The starting design is a 115-residue nanobody, modelled with all three CDR loops and part of its framework against a largely helical surface of a MarR transcriptional regulator from an unclassified Carnobacterium.

Target sequence: MNTNNYFLSFRTAVVSKKMHLFVMRQLAPLDITPEQWAVLSAIKETENTSQRILAELTEKDRPTVNRIMDVLLRKELVKKCVDEKDRRKTIISLTELGIKKIEAISLVIKKALTEMFKGLTESEIEHFLSTLQLIEKNIEE

Starting nanobody: QLQLVESGGGLVQAGGSMRLSCAASRNVGIFYQGWHRQAPGKQRELVAKIVMGITDYADSVKGRFTISRDNTKNTVYLQMNSLKVEDTAVYYCAAITPRRGRTYWGQGTQVTVSS

Structure prediction before any mutation:
């Protein structure tokens, strides 16, 4: 029992890292990191947003979001505009290129996740999630 | 803590359209939101989900249903077109926040498609 639990804990950590690396490799040809993808997605889903709101939505600190925004601006995937009603405000939105990039990323990720979970039923995936939730509850309390 | 409230259900004729809404009591982030349904005598099944801007659909609804999200209103939508009698079910919205991992469910809204 205890030996099996140690093995499972170790395997979970290793597989989690492998899953992350697999996703990173799939995104590499698109010249986008998972962190940049998260910020792009938040901008797509939030009109008239700010760097503070983006930090909250992506669960990243403000300096990290600022750095990612600089990269996205240089890649012309996003743009900044001055709010006409309050010229001290900056509105962040996607460019046409940014929208097309998100669409391309979505296709790549969908294919990657389909491959990653191939052979698992929906029931097995739901059970896996429930197991993770219980383990998380046990170690957070 | 987090509450999800569905609305927009009701009676509709086959071939018709309906839009469901799921309002969240607070911001749930950009991670997991989805719609599930449960027909009488059947198990609850996933209908559509959106995760970091990626949508996915059950085969039975592809091309007919569209999931979308408006984070400024903390609301996720399910646009249902070309409805069939077999789409009759109670529809539930779900959300998972990444740090807690807990699934939050709404109370459900009845959708009835008549021929």
């Amino acid at each position: 029992m205890n030996t099996n639990n140690y093995f499972l804990s170790f395997r979970t950590a290793v597989v989690s890292k492998k899953m992350h690396l697999f996703v990173m490799r799939q995104l590499a040809p698109l010249d986008i990191t998972p962190e940049q993808w998260a910020v792009l997605s938040a901008i797509k889903e939030t009109e008239n947003t700010s760097q503070r709101i983006l930090a909250e939505l992506t669960e990243k600190d403000r300096p990290t979001v600022n750095r990612i925004m600089d990269v996205l601006l240089r890649k012309e995937l996003v743009k900044k505009c001055v709010d006409e009603k309050d010229r001290r405000k900056t509105i962040i939105s996607l460019t046409e290129l940014g929208i097309k990039k998100i669409e391309a990323i979505s296709l790549v990720i969908k294919k990657a996740l389909t491959e990653m979970f191939k052979g698992l039923t929906e029931s097995e995936i739901e059970h896996f999630l429930s197991t993770l939730q219980l383990i998380e509850k046990n170690i957070e309390e | 803590q987090l509450q999800l409230v569905e609305s927009g259900g009701g009676l509709v004729q086959a071939g018709g359209s309906m839009r469901l809404s799921c309002a969240a009591s607070r911001n749930v982030g950009i991670f997991y939101q989805g719609w599930h349904r449960q027909a009488p005598g059947k198990q609850r099944e996933l209908v559509a989900k959106i995760v970091m801007g990626i949508t996915d659909y059950a085969d039975s609804v592809k091309g007919r249903f569209t999931i979308s999200r408006d984070n400024t209103k903390n609301t996720v939508y399910l646009q249902m077109n070309s409805l069939k009698v077999e789409d009759t079910a109670v529809y539930y919205c779900a959300a998972i926040t990444p740090r807690r991992g807990r699934t939050y469910w709404g109370q459900g809204t009845q959708v009835t498609v008549s021929s």

All structures and changes in binding described here are computed, and none has been measured. Residues are numbered sequentially along each chain, not by an antibody scheme.

In CDR1, I30 rests on target A38, A42 and L57. In CDR2, M52 and I54 both lie against target W37, and the M52 backbone hydrogen-bonds to target W37 and S41. Binder G53 and the framework residues R69 and N71 gather around target E45, while CDR3 reaches target E59 and Q133. Each mutant is made from, and compared with, the working design, meaning the best one so far.

The first mutant, G29I, replaces a CDR1 glycine that only grazes target L57. It is strongly disfavored by the calculation, which cannot place it reliably on the target. The loop may need glycine's backbone freedom, or may lack room for a branched side chain.

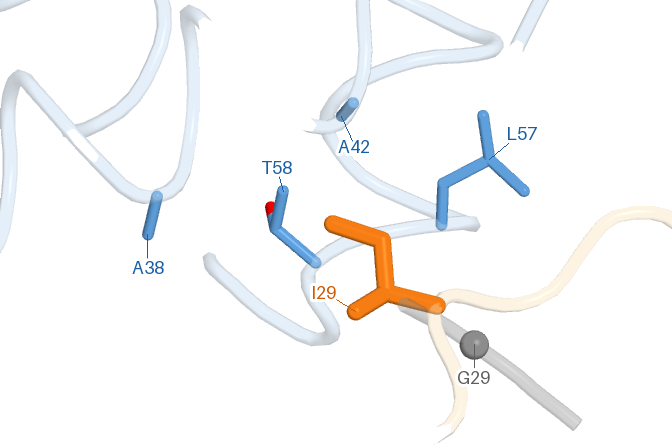
G29I beside target A38, A42, L57 and T58, with the old side chain gray, the new one orange and target residues blue, as in all close-ups. Only one of the repeated predictions is pictured each time, with dashes for its possible hydrogen bonds; only those that persist from model to model count as bonds in the text.

In CDR3, R99H changes an arginine that lies against target E59 and forms a salt bridge with it. The calculation disfavors the mutant and leaves its position uncertain. Histidine is shorter and mostly uncharged, so it probably cannot sustain the ion pair.

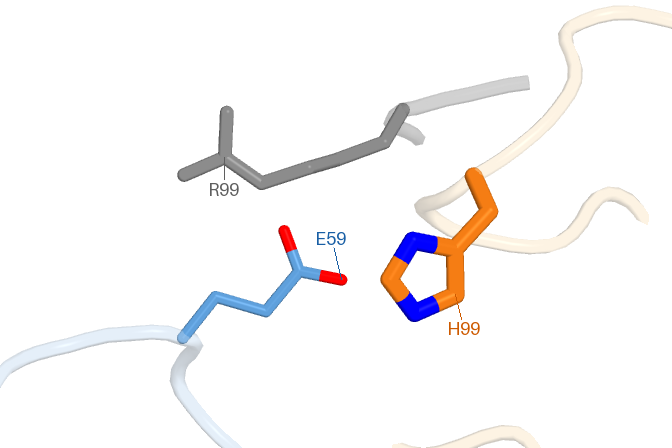
R99H, laid onto the earlier design's pose, with target E59.

I30Y puts an aromatic ring in place of the CDR1 isoleucine that contacts target A38, A42 and L57. This substitution is strongly disfavored. No dependable complex emerges, but the patch formed by two alanines and a leucine plausibly fits a compact aliphatic group better than a bulky phenol.

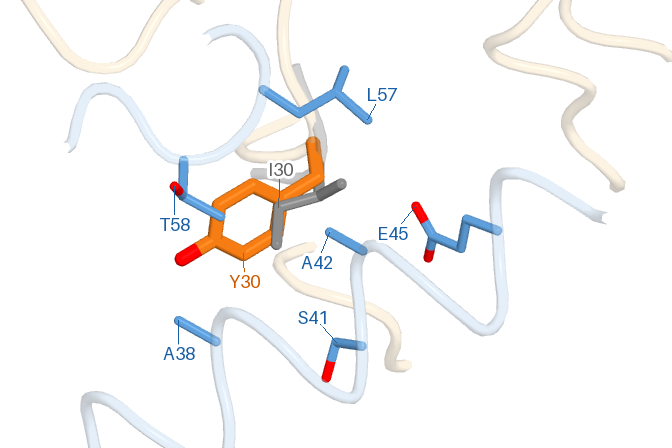
I30Y among target A38, S41, A42, E45, L57 and T58.

G53K adds a long, positive side chain in CDR2, where the glycine backbone hydrogen-bonds to target E45. The calculation strongly disfavors it and finds no convincing binding mode. Although lysine complements glutamate in charge, it may be too large for a position so near the target helix.

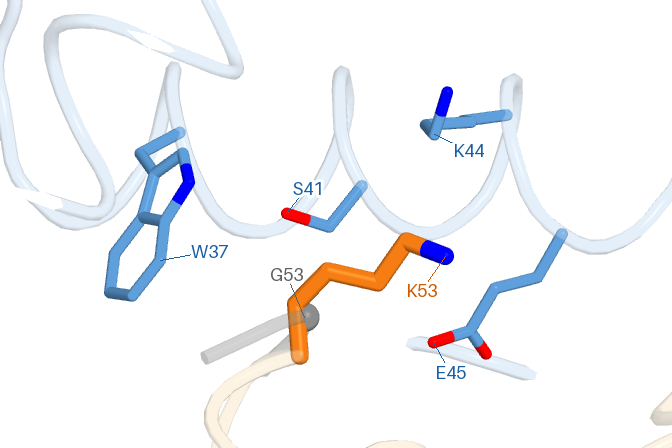
G53K with target W37, S41, K44 and E45.

T103L exchanges the CDR3 threonine that hydrogen-bonds to target Q133 for leucine. The mutant is disfavored, and its contacts cannot be assigned with confidence. A likely cost is the hydroxyl, since a hydrocarbon side chain offers the glutamine amide no hydrogen-bonding partner.

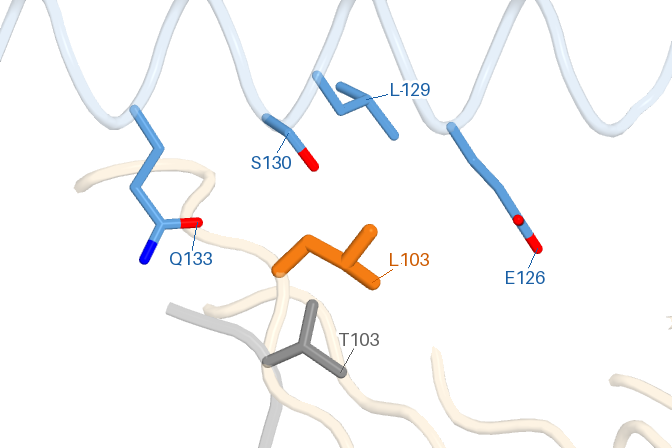
T103L near target E126, L129, S130 and Q133.

I54M alters the CDR2 residue nestled among target W37, S106, I109 and K110. It is disfavored by the calculation, so the starting sequence remains the working design. The mutant has no well-defined placement. Methionine is also hydrophobic, which suggests that isoleucine's branched, less flexible shape matters here.

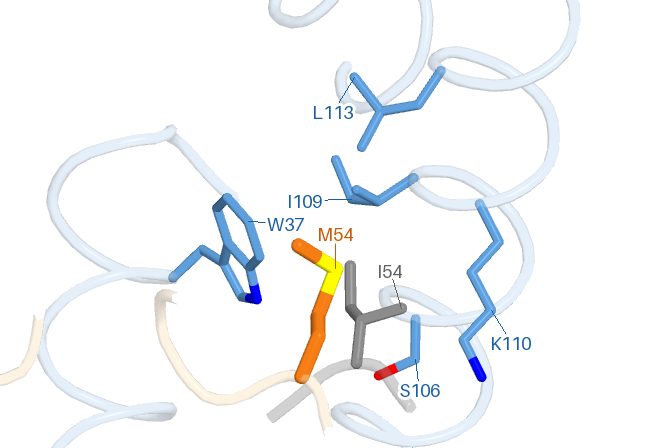
I54M among target W37, S106, I109, K110 and L113.

R100S shortens a CDR3 arginine that makes only glancing contact with target E136 and E140. The calculation favors this mutant, and it becomes the working design. The serine just brushes target E136. Elsewhere, binder I30 trades its packing against target L57 for T58, and binder R99 no longer rests on target E59. These contacts do not clearly explain the gain, though a smaller residue may let the loops settle differently.

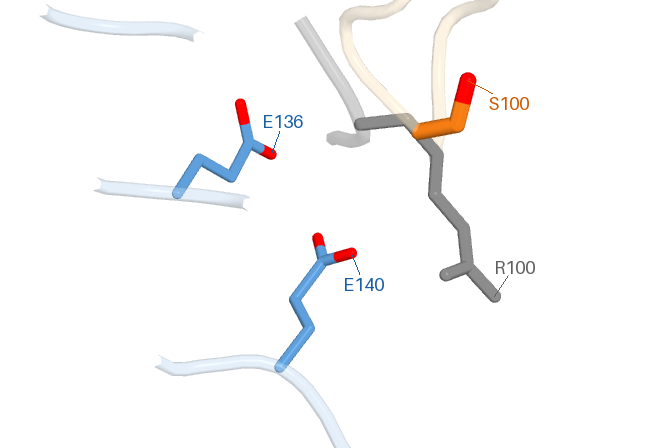
R100S with target E136 and E140.

I30L moves the branch point of the CDR1 side chain that now sits on target A38, A42 and T58. The substitution is disfavored. Leucine keeps target A42 but meets S41 and E45 in place of the other two, and binder F31 loses contact with target E59. Because the two isomers are equal in size, shape is the probable cause.

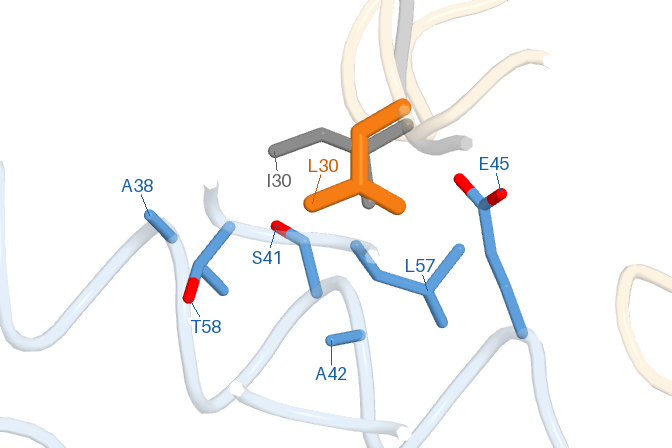
I30L among target A38, S41, A42, E45, L57 and T58.

I30T places a smaller, polar residue at the same position, where isoleucine touches target A38, A42 and T58. It is strongly disfavored, with no trustworthy arrangement of the two proteins. Threonine shares isoleucine's branching next to the backbone, so the site appears to need nonpolar bulk as well as shape.

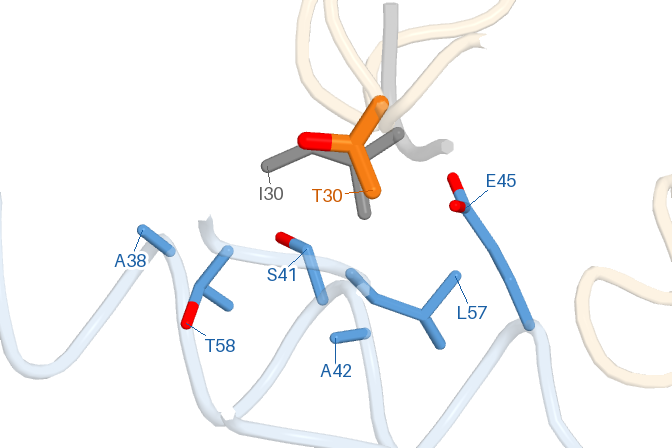
I30T among target A38, S41, A42, E45, L57 and T58.

F31R replaces the neighboring CDR1 phenylalanine, which leans on target E59. The calculation strongly disfavors the change and does not settle on a complex. Arginine could in principle pair with the glutamate, but the ring's packing, or its support of the loop, seems to matter more.

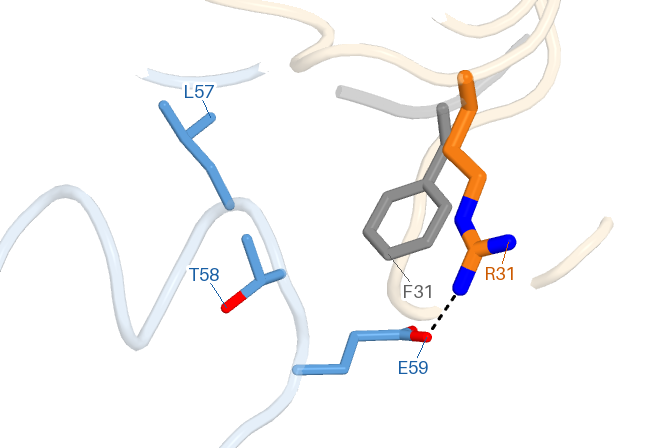
F31R beside target L57, T58 and E59.

G53S gives a small hydroxyl-bearing side chain to the CDR2 position whose backbone bonds to target E45. This mutant is favored and is carried forward with R100S. Serine retains the backbone bond, sits against target S41, and adds hydrogen bonds to target E45 and the S41 backbone. It is probably short enough to fit where lysine did not, while still reaching the polar groups nearby.

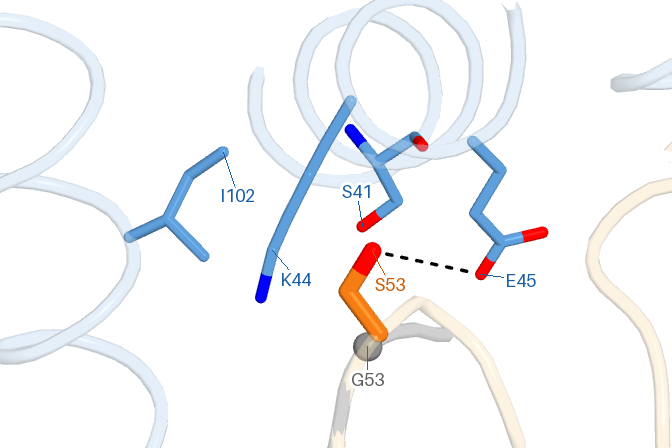
G53S with target S41, K44, E45 and I102.

T55D introduces a negative charge at a CDR2 threonine whose backbone hydrogen-bonds to target K110. The calculation disfavors it. The backbone bond survives, but no salt bridge to the lysine appears. Binder S53 gains a hydrogen bond to target W37, and binder R69 gains packing against target E45. However, binder I30 and F31 both lose their packing with target T58, and I30 loses a backbone bond to target L57. The loosening of CDR1 may outweigh the gains.

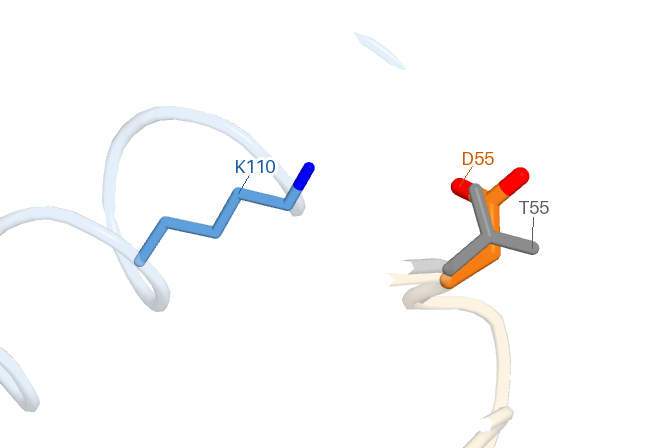
T55D with target K110.

P98N replaces a CDR3 proline that only skims target E59. The substitution is favored by the calculation and joins R100S and G53S in the working design. Asparagine lies against that glutamate and hydrogen-bonds to it. The likely benefit is its amide, which can donate a hydrogen bond to a carboxylate as proline cannot.

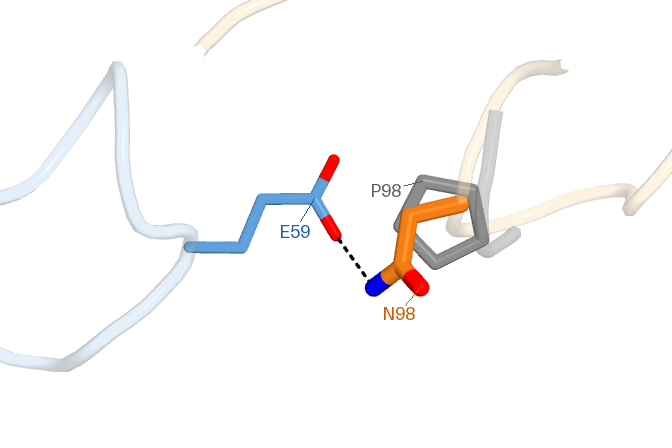
P98N with target E59.

T55D is now tried with N98 present, the threonine still bonding through its backbone to target K110. In this background it is strongly disfavored. Aspartate again keeps that bond, and binder S53 and R69 make the same gains as before. Binder I30 again loses its target L57 bond and T58 contact, while binder F31 this time parts from target E59. Both results point to a disturbed CDR1, though the contacts do not account for the larger penalty.

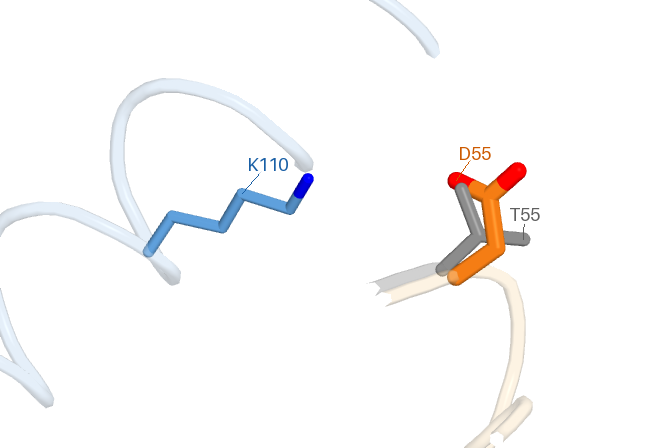
T55D in the N98 background, with target K110.

I30L is also revisited, now that isoleucine contacts target A38, S41, A42 and T58 and shares a backbone hydrogen bond with target L57. The calculation disfavors it again. Leucine holds the three helical residues but loses both links to target L57 and T58. Binder F31 also leaves target E59, and binder D70 comes close to the like-charged target E47. Isoleucine seems better shaped to span the whole patch.

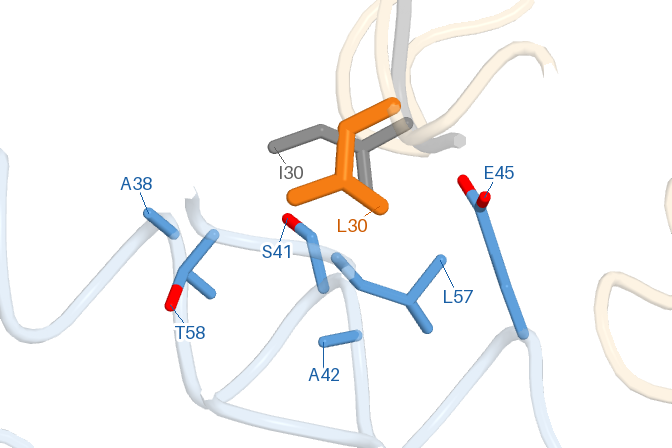
I30L in the S53 and N98 background, among target A38, S41, A42, E45, L57 and T58.

Q33S trims a CDR1 glutamine that has no consistent contact with the target. The mutant is neither favored nor disfavored, and the working design stands. Serine has no regular partner either. Binder N27, R69 and T72 pick up contacts with target L57, E45 and E47, respectively, while binder I30 and F31 give up some of theirs. These shifts may roughly cancel.

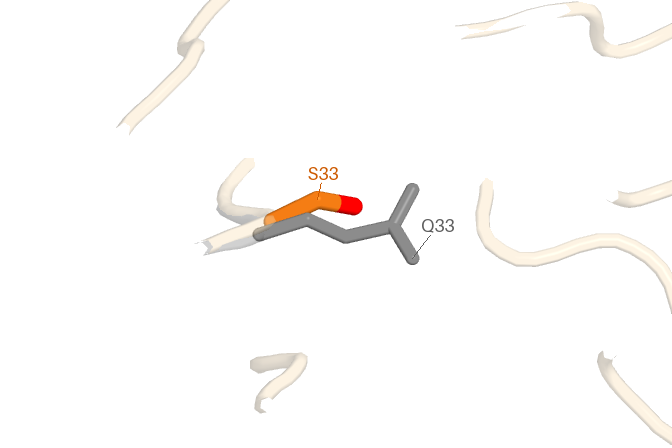
Q33S, with no target residue near enough to be drawn.

S100K restores a positive charge in CDR3, where serine lightly touches target E136 and E140. The calculation is essentially indifferent, so serine is kept. Lysine makes the same marginal contacts, and the backbone of binder G101 gains a hydrogen bond to target E136. Positive charge at this position seems to matter little, so its removal is unlikely to explain the earlier gain from R100S.

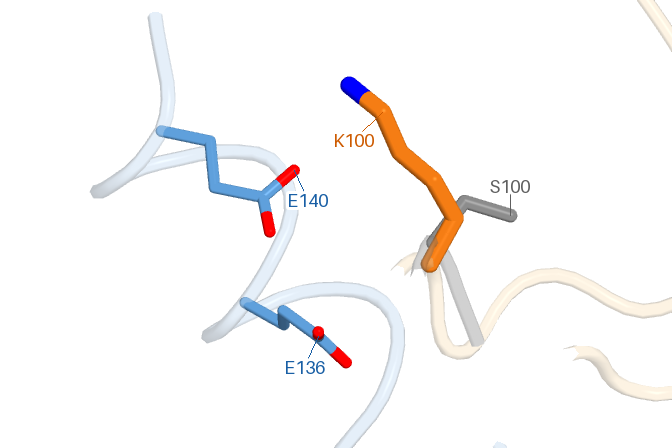
S100K with target E136 and E140.

The best design overall carries G53S, P98N and R100S. It is strongly favored over the starting design by the calculation, and its interface is predicted with confidence.

Final nanobody: QLQLVESGGGLVQAGGSMRLSCAASRNVGIFYQGWHRQAPGKQRELVAKIVMSITDYADSVKGRFTISRDNTKNTVYLQMNSLKVEDTAVYYCAAITNRSGRTYWGQGTQVTVSS

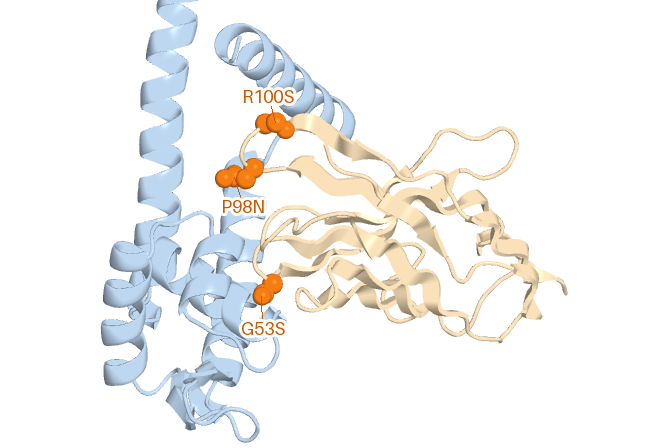
The whole final complex, with the target pale blue, the binder pale orange and the side chains that differ from the start as orange spheres.

For this target, the predictions favor closely fitted hydrophobic side chains in CDR1 and CDR2. Isoleucine at binder position 30 spans target A38, S41, A42 and T58, and phenylalanine at 31 covers target T58 and E59. Isoleucine at binder position 54 fills the space among target W37, S106, I109 and K110. Binder M52 against target W37, and the framework residues R69 and N71 around target E45, also form part of the modelled interface, although they were never varied.

Around this core, the predictions favor short, neutral hydrogen-bonding residues on the binder: serine at 53 for target E45, asparagine at 98 for target E59, and threonine at 103 for target Q133. They also favor keeping binder G29, T55 and R99 over the alternatives tried, and at the peripheral position 100 they prefer serine to arginine, with lysine about equal to serine.

The changes to avoid, by the same predictions, are bulky residues at binder positions 29 and 53, reshaping of either interface isoleucine, and loss of the hydroxyl at 103. A nearby opposite charge on the target is a poor guide by itself, since the charges introduced at binder positions 31, 53 and 55 are all predicted to weaken binding.